User: The target is the flavodoxin-like domain-containing protein from Candidatus Poseidoniales.

Target sequence: MIEKENQIGIYYGSQTGNAELLASDAGALATAYGFENKVAGLDEISVEEFSQNKFVIICTSTWGDGEQPDNAQEMYDMISEVSNDALSGTHFAVLGIGDTAFEMFCESAREWDSLLEQKGGLRTFERAECDVDYEDEADEWLVSTLELMKTEQEKED

Starting minibinder: MAYKRFSELTEEERLEFFSGLGGEDPRLRRRVARVLAARLPEFDELEDPAEYFRLAKEIVRELRRQQ

Computed backbone of the complex, before any changes:
């Protein structure tokens, strides 16, 4: 097994920019906790880069009929095709935003959360499913997630 | 825990923190950086990342509403 880099990949899938802003917030907070980290759109990285991280945070919004955001679909499909242990050693958490007015509320986040576990990832914190007034809930979720990831990082002495 | 107080961050770490909160919009990034720099004394009293993240986010939200 390839040993994972001790860093956080913070990746977003966003149609309107809101998930991108949350990913930027996550990067700022990760830096404050002392993590090496990279914030990028899911369309701006490779599967190899995605798979090298010890920690991954996905920030994603649900658009239309529950489809992945346009900038997330290709990576989602490629990760779906990797081996079921490709993410062994990776700790992850997924932040979803959506609108409860739609039946497919936060479907993108649900799909990513399930996929990362299927590929061997260990869930750090339960995924968030935030409605249209998401900012306070998302901020507190980010704090909780990064505190838990820091605790996990420090278990290795 | 190896938490850093805001005053213990390097200048590079502070710059990265402030710039991340403005996202990709260069105008907002510059305005956020200027306002946060003017309010640095409020950050120096904060003991952990959660506290100064919360204060910074409150300020950024106010700036966005003034747009």
């Amino acid at each position: 097994m390839i040993e994972k880099e001790n860093q956080i990949g913070i990746y977003y899938g966003s149609q309107t920019g809101n998930a991108e802003l949350l990913a930027s917030d996550a990067g700022a907070l990760a830096t404050a906790y002392g993590f090496e980290n990279k914030v990028a759109g899911l369309d701006e990285i490779s599967v190899e880069e995605f798979s090298q991280n010890k920690f991954v945070i996905i920030c994603t919004s649900t658009w239309g009929d529950g489809e992945q955001p346009d900038n997330a679909q290709e990576m989602y499909d490629m990760i779906s095709e990797v081996s079921n242990d490709a993410l062994s050693g990776t700790h992850f958490a997924v932040l979803g935003i959506g609108d409860t007015a739609f039946e497919m509320f936060c479907e993108s986040a649900r799909e990513w959360d399930s996929l990362l576990e299927q590929k061997g990832g260990l869930r750090t914190f339960e995924r968030a499913e935030c409605d249209v007034d998401y900012e306070d809930e998302a901020d507190e979720w980010l704090v909780s997630t990064l505190e838990l990831m820091k605790t996990e990082q420090e278990k290795e002495d | 825990m190896a938490y850093k107080r805001f005053s213990e961050l390097t200048e590079e770490e502070r710059l990265e923190f402030f710039s991340g909160l403005g996202g990709e919009d260069p105008r907002l990034r510059r305005r956020v950086a200027r306002v946060l720099a003017a309010r640095l004394p409020e950050f120096d009293e904060l003991e952990d990342p959660a506290e100064y993240f919360r204060l910074a986010k409150e300020i950024v939200r106010e700036l966005r509403r003034q747009q």

Reply: Every structure and outcome here is computationally predicted, and none is measured.

User: The first step is M1Y/K57R/R64L. What do those binder residues touch, and what happens?

Reply: K57, in helix 3, forms salt bridges with target D25 and D139. M1 grazes target K150 and E154, and R64 grazes target L21 and E135. The variant scores far below the starting design, which remains the parent sequence, and has no reliable binding pose. Arginine keeps the charge at 57 but may fit less well, though any of the mutations could be responsible.

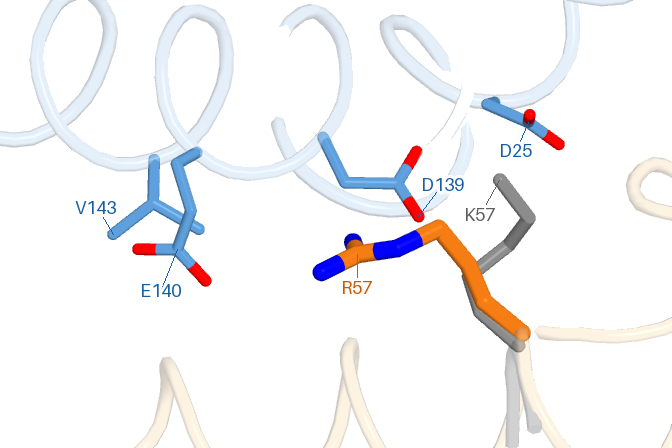
K57R overlaid on the parent's pose near target D25, D139, E140 and V143, with the old side chain gray, the new one orange and target residues blue. The close-ups each come from a single predicted structure, whose polar contacts are dashed; the discussion ignores those that don't recur across predictions.

User: What about A50Q/R61M?

Reply: Both lie in helix 3: A50 rests on target V143, and R61 pairs with target E135, D136 and D139. This pair scores below the parent sequence, with no trustworthy model of the complex. Methionine cannot form salt bridges to that acidic cluster, and glutamine may crowd V143.

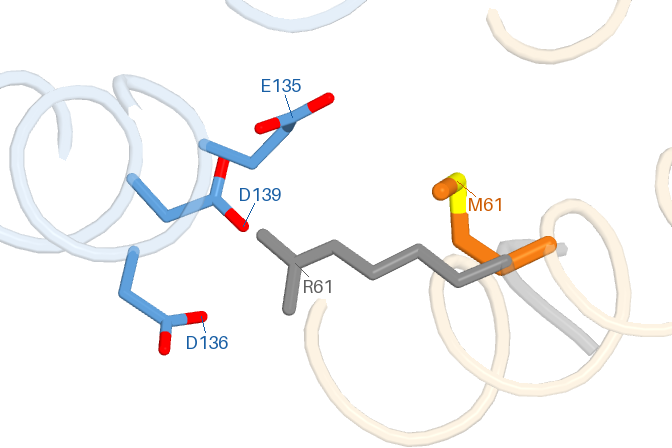
R61M beside target E135, D136 and D139.

User: How does F53Y fare?

Reply: F53, in helix 3, lies against target D25, L29, D139 and V143. Tyrosine scores about level with it, so F53 stays. The ring keeps those contacts, its hydroxyl hydrogen-bonds to D139, and binder G20 gains a backbone hydrogen bond to target S24. The cost of taking the hydroxyl out of water may offset the gains.

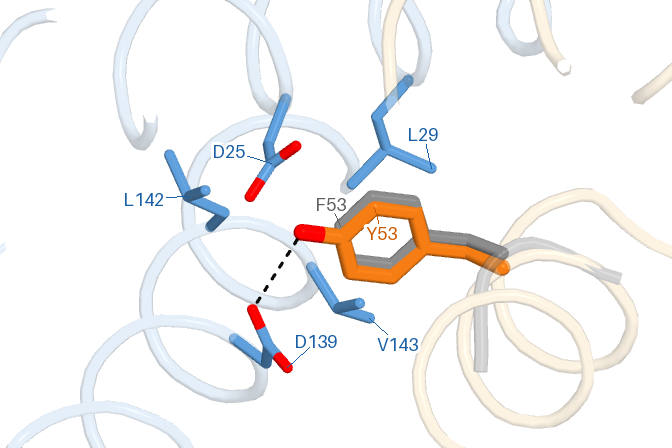
F53Y among target D25, L29, D139, L142 and V143.

User: And E24P/F53W?

Reply: Binder E24 sits in a loop, close to the like charge of target E20, and F53 occupies the patch just described. The variant scores above the parent sequence and replaces it. P24 packs against E20, while W53 also reaches target A28 and L142 and hydrogen-bonds to the D25 backbone. Relieved repulsion or the larger ring could explain the gain.

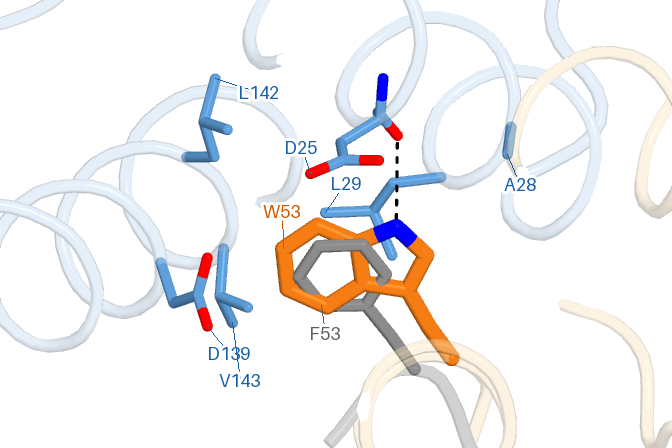
F53W among target D25, A28, L29, D139, L142 and V143.

User: What does R54E do?

Reply: In this parent sequence, R54 of helix 3 only brushes target E140 and V143. Reversing its charge leaves the design scoring far below the parent, without a dependable pose. Glutamate would face target D139 and E140, so repulsion is the likely cause. Charge can matter even where direct contact is light.

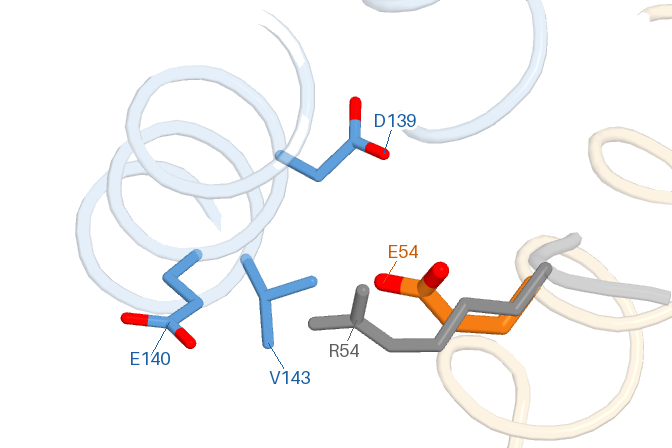
R54E near target D139, E140 and V143.

User: Next is G20S/L36V/Y52R/W53F.

Reply: G20, in helix 1, skims target S24, D25 and A28, while L36 in helix 2 has no lasting contact. Y52 covers target A32, and W53 fills the patch around target L29. The combination scores below the parent sequence, and its placement is uncertain. Losing the ring over A32 is plausibly costly, but the other mutations cloud that reading.

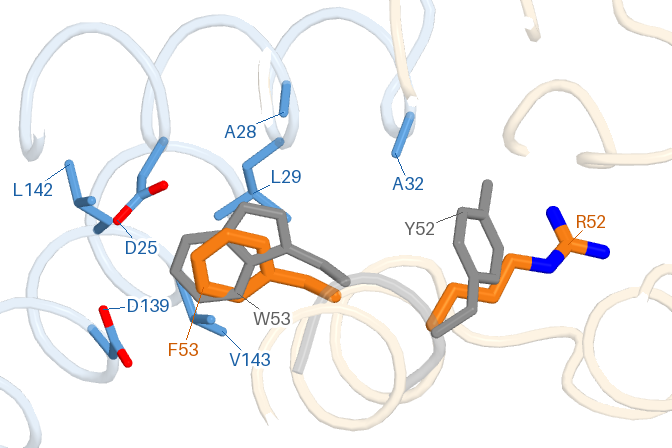
W53F and Y52R near target D25, A28, L29, A32 and V143.

User: How about M1I/E16P/Y52Q?

Reply: M1 now lies against target K150, E16 in helix 1 just reaches target T31, and Y52 covers A32. Together these mutations score far below the parent sequence, and no convincing pose emerges. Proline may disrupt helix 1, and glutamine offers A32 little nonpolar surface.

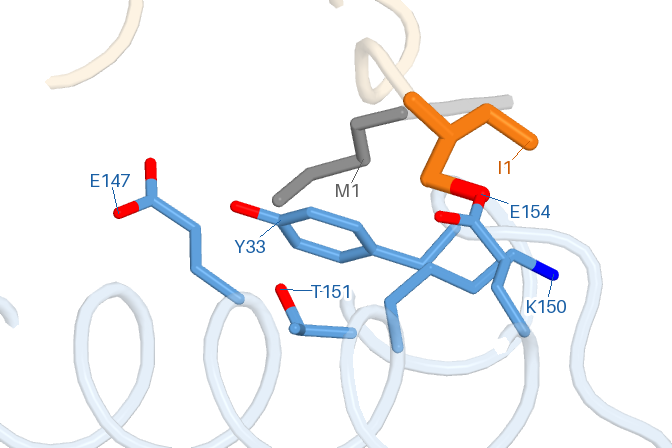
M1I near target Y33, E147, K150, T151 and E154.

User: What happens with L9A/Y52R?

Reply: L9, in the loop before helix 1, lightly touches target T31, and Y52 is still on A32. The result scores far below the parent sequence and cannot be placed with confidence. Every variant lacking Y52 has lost ground, suggesting that the small, nonpolar A32 suits a ring. Y52 never changes alone, though, and L9A might also loosen the binder's fold.

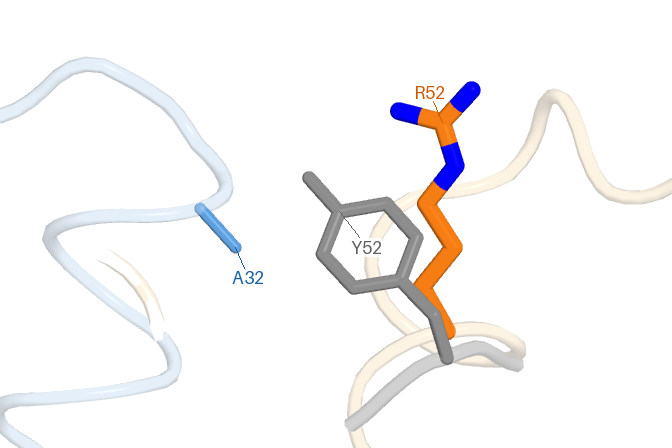
Y52R beside target A32.

User: And G20P/R61Y?

Reply: G20 skims target S24, D25 and A28, and R61 forms salt bridges with target E135 and D139. This variant scores far below the parent sequence, with no credible pose. Tyrosine, like methionine earlier, removes the positive charge at 61, while proline may distort helix 1. Their effects cannot be separated.

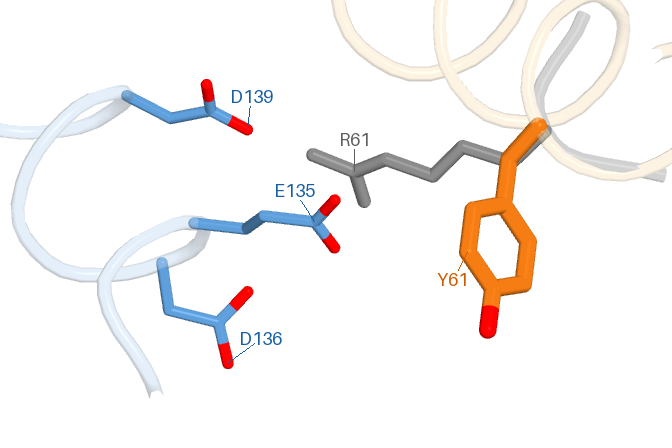
R61Y overlaid on the parent's pose near target E135, D136 and D139.

User: What does P49S/R54Y give?

Reply: P49, early in helix 3, nestles against target A32 and Y33, and R54 brushes E140 and V143. The pair scores far below the parent sequence, and the binding mode is unresolved. Serine probably gives up nonpolar packing, and tyrosine, like glutamate before it, leaves position 54 without a positive charge near E140.

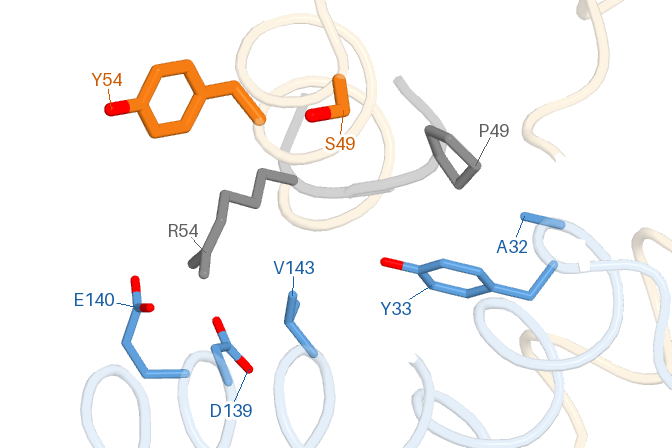
P49S and R54Y overlaid on the parent's pose near target A32, Y33, E140 and V143.

User: How does A2N do?

Reply: A2, in the N-terminal loop, hydrogen-bonds through its backbone to target E154. The mutant scores about even with the parent sequence and is not kept. N2 has no persistent contact, so that peripheral bond seems to count for little.

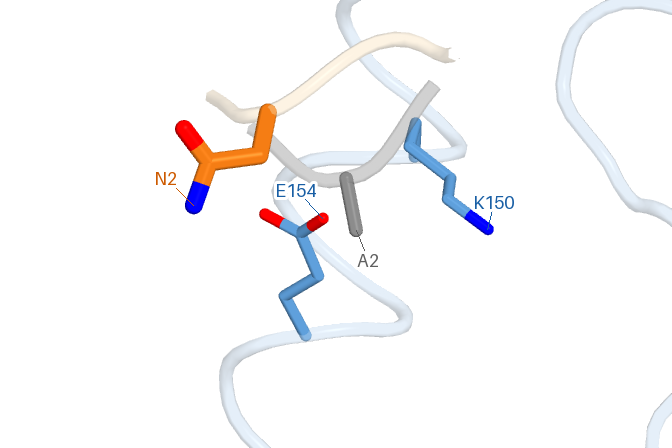
A2N near target K150 and E154.

User: What about G20Q?

Reply: G20 has only its faint contacts with target S24, D25 and A28. With glutamine, the design scores above the parent sequence and takes its place. Q20 packs against target G27 and A28 and hydrogen-bonds to their backbone and to target T31 and N37. Binder E16 settles on T31, although A2 loses its bond to E154 and binder L21 leaves D25. Glutamine seems to reach polar partners that serine and proline are too short for, and it also favors a helix more than glycine does.

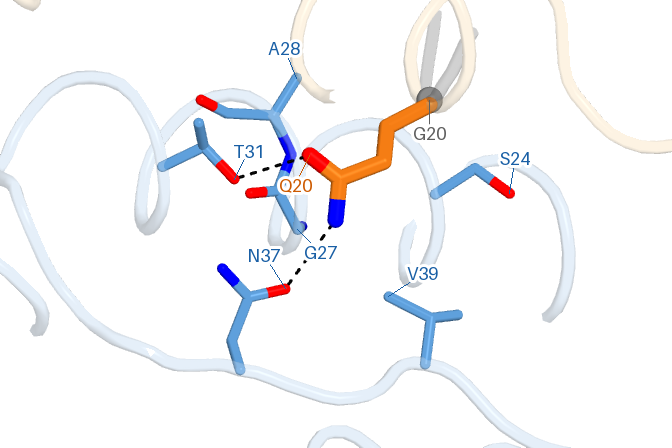
G20Q among target S24, G27, A28, T31, N37 and V39.

User: Next comes A2S/E16R.

Reply: A2 now has no stable contact, and E16 rests on target T31. This variant scores above the parent sequence, and both mutations carry forward. S2 hydrogen-bonds to target E154 through backbone and side chain, while R16 stays on T31 and bonds to the backbone of target N37. Either could help, and swapping an acid for a base plausibly suits this acidic target.

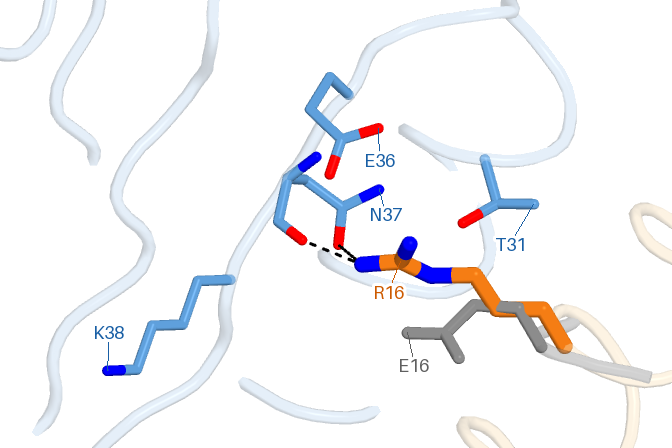
E16R near target T31, E36, N37 and K38.

User: And A37G/D48S/W53F?

Reply: A37 in helix 2 makes no regular contact, and loop residue D48 grazes target Y33. W53 fills its patch and bonds to the target D25 backbone. The trio scores above the parent sequence and succeeds it. Neither G37 nor S48 holds a contact, and F53 gives up A28, L142 and the hydrogen bond. However, R54 gains a salt bridge to target E140, K57 packs against D139, and R61 bonds to the E135 backbone. The smaller ring may let helix 3 seat differently, or losing D48's charge may help. Either way, tryptophan appears dispensable.

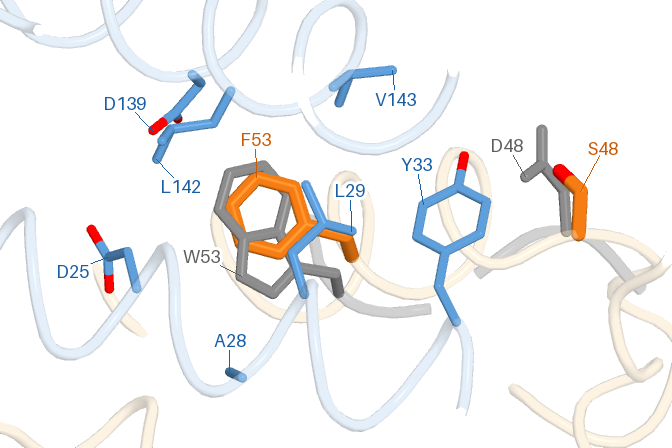
W53F and D48S near target D25, L29, Y33, D139 and V143.

User: What does E45A do?

Reply: E45, in helix 2, has no consistent contact with the target. Alanine scores roughly level with it, so the parent sequence stands. A45 makes no contact either, and this charge is probably too remote to matter.

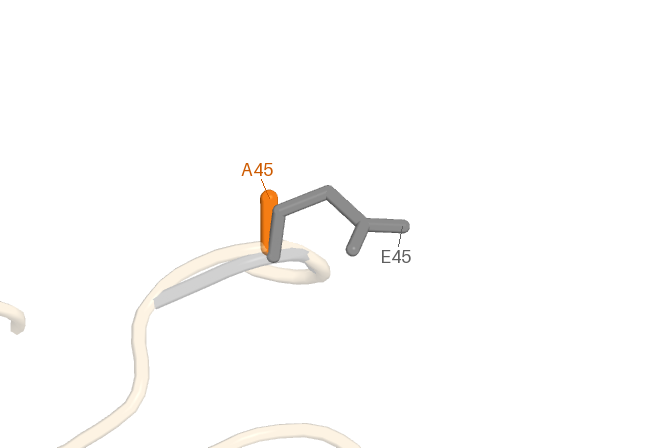
E45A, with no target residue close enough to be drawn.

User: How about L9F/K57F?

Reply: L9 now grazes target A32, and K57 forms salt bridges with D25 and D139. The variant scores far below the parent sequence. F9 packs against A32 and F57 against target D25, L29 and D139, but the salt bridges vanish. Binder M1 also loses target E147 and K150, and S2 loses its backbone bond to E154. A ring probably substitutes poorly for lysine between aspartates, though L9F may contribute.

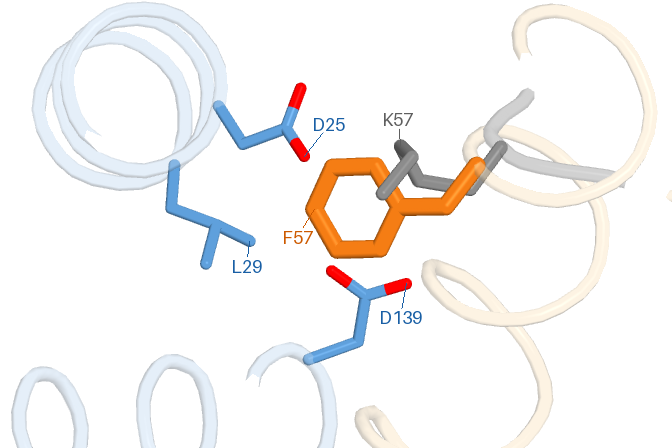
K57F among target D25, L29 and D139.

User: What happens with E13N/L15F/F43I/E45A?

Reply: E13 in helix 1 just reaches target T31, while L15 in that helix and F43 and E45 in helix 2 have no sustained contact. This set scores above the parent sequence and is adopted. N13 packs against T31, and binder Q20 regains a hydrogen bond to the target A28 backbone. The other new residues stay off the interface. E45A alone made little difference, so the gain may come from removing E13's charge or from repacking within the binder.

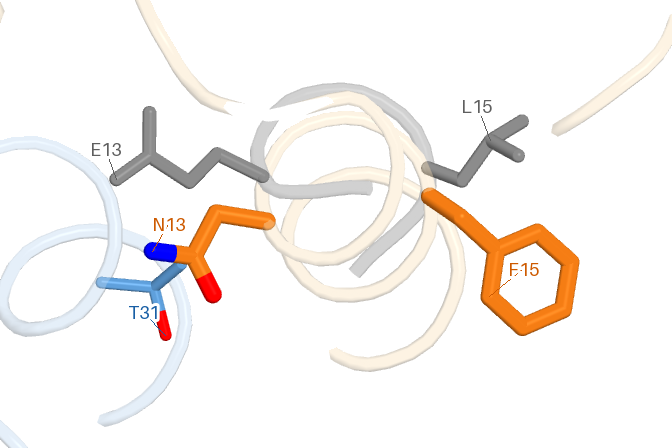
E13N and L15F, with target T31.

User: Which design comes out best overall?

Reply: That one, which scores far above the start and has a confidently predicted interface. It carries A2S/E13N/L15F/E16R/G20Q/E24P/A37G/F43I/E45A/D48S, with position 53 back to phenylalanine.

Final sequence: MSYKRFSELTEENRFRFFSQLGGPDPRLRRRVARVLGARLPEIDALESPAEYFRLAKEIVRELRRQQ

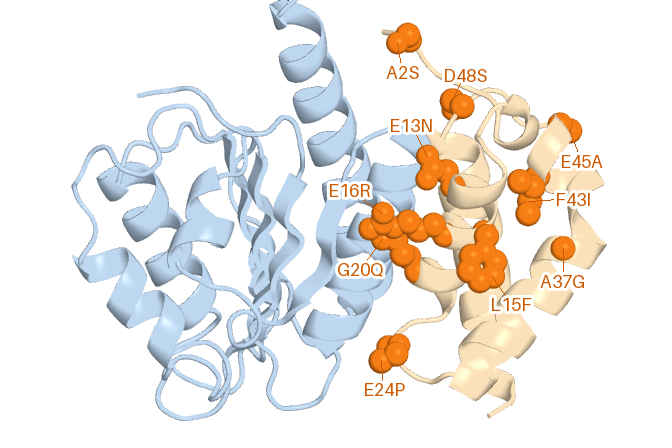
The final complex, with the target pale blue, the binder pale orange and side chains that differ from the start as orange spheres.

User: So what does this target want from a binder?

Reply: The predictions favor nonpolar packing bordered by positive charge. Binder F17, L21, P49, A50, Y52 and F53 cover the helical surface formed by target A28, L29, A32, Y33 and V143. Position 53 accepts phenylalanine, tyrosine or tryptophan, and 52 appears to prefer its ring. Along helix 3, R54 meets target E140, K57 meets D25 and D139, and R61 meets E135, D136 and D139.

In helix 1, the models favor glutamine at 20, bonding to target T31 and N37. They also lean toward replacing the glutamates at binder positions 13, 16 and 24, here with asparagine, arginine and proline.

The clearest thing to avoid is an acid at 54. Removing the charge at 57 or 61, replacing Y52 or P49, and putting proline in helix 1 also look unfavorable in the predictions, although each appears only alongside other mutations.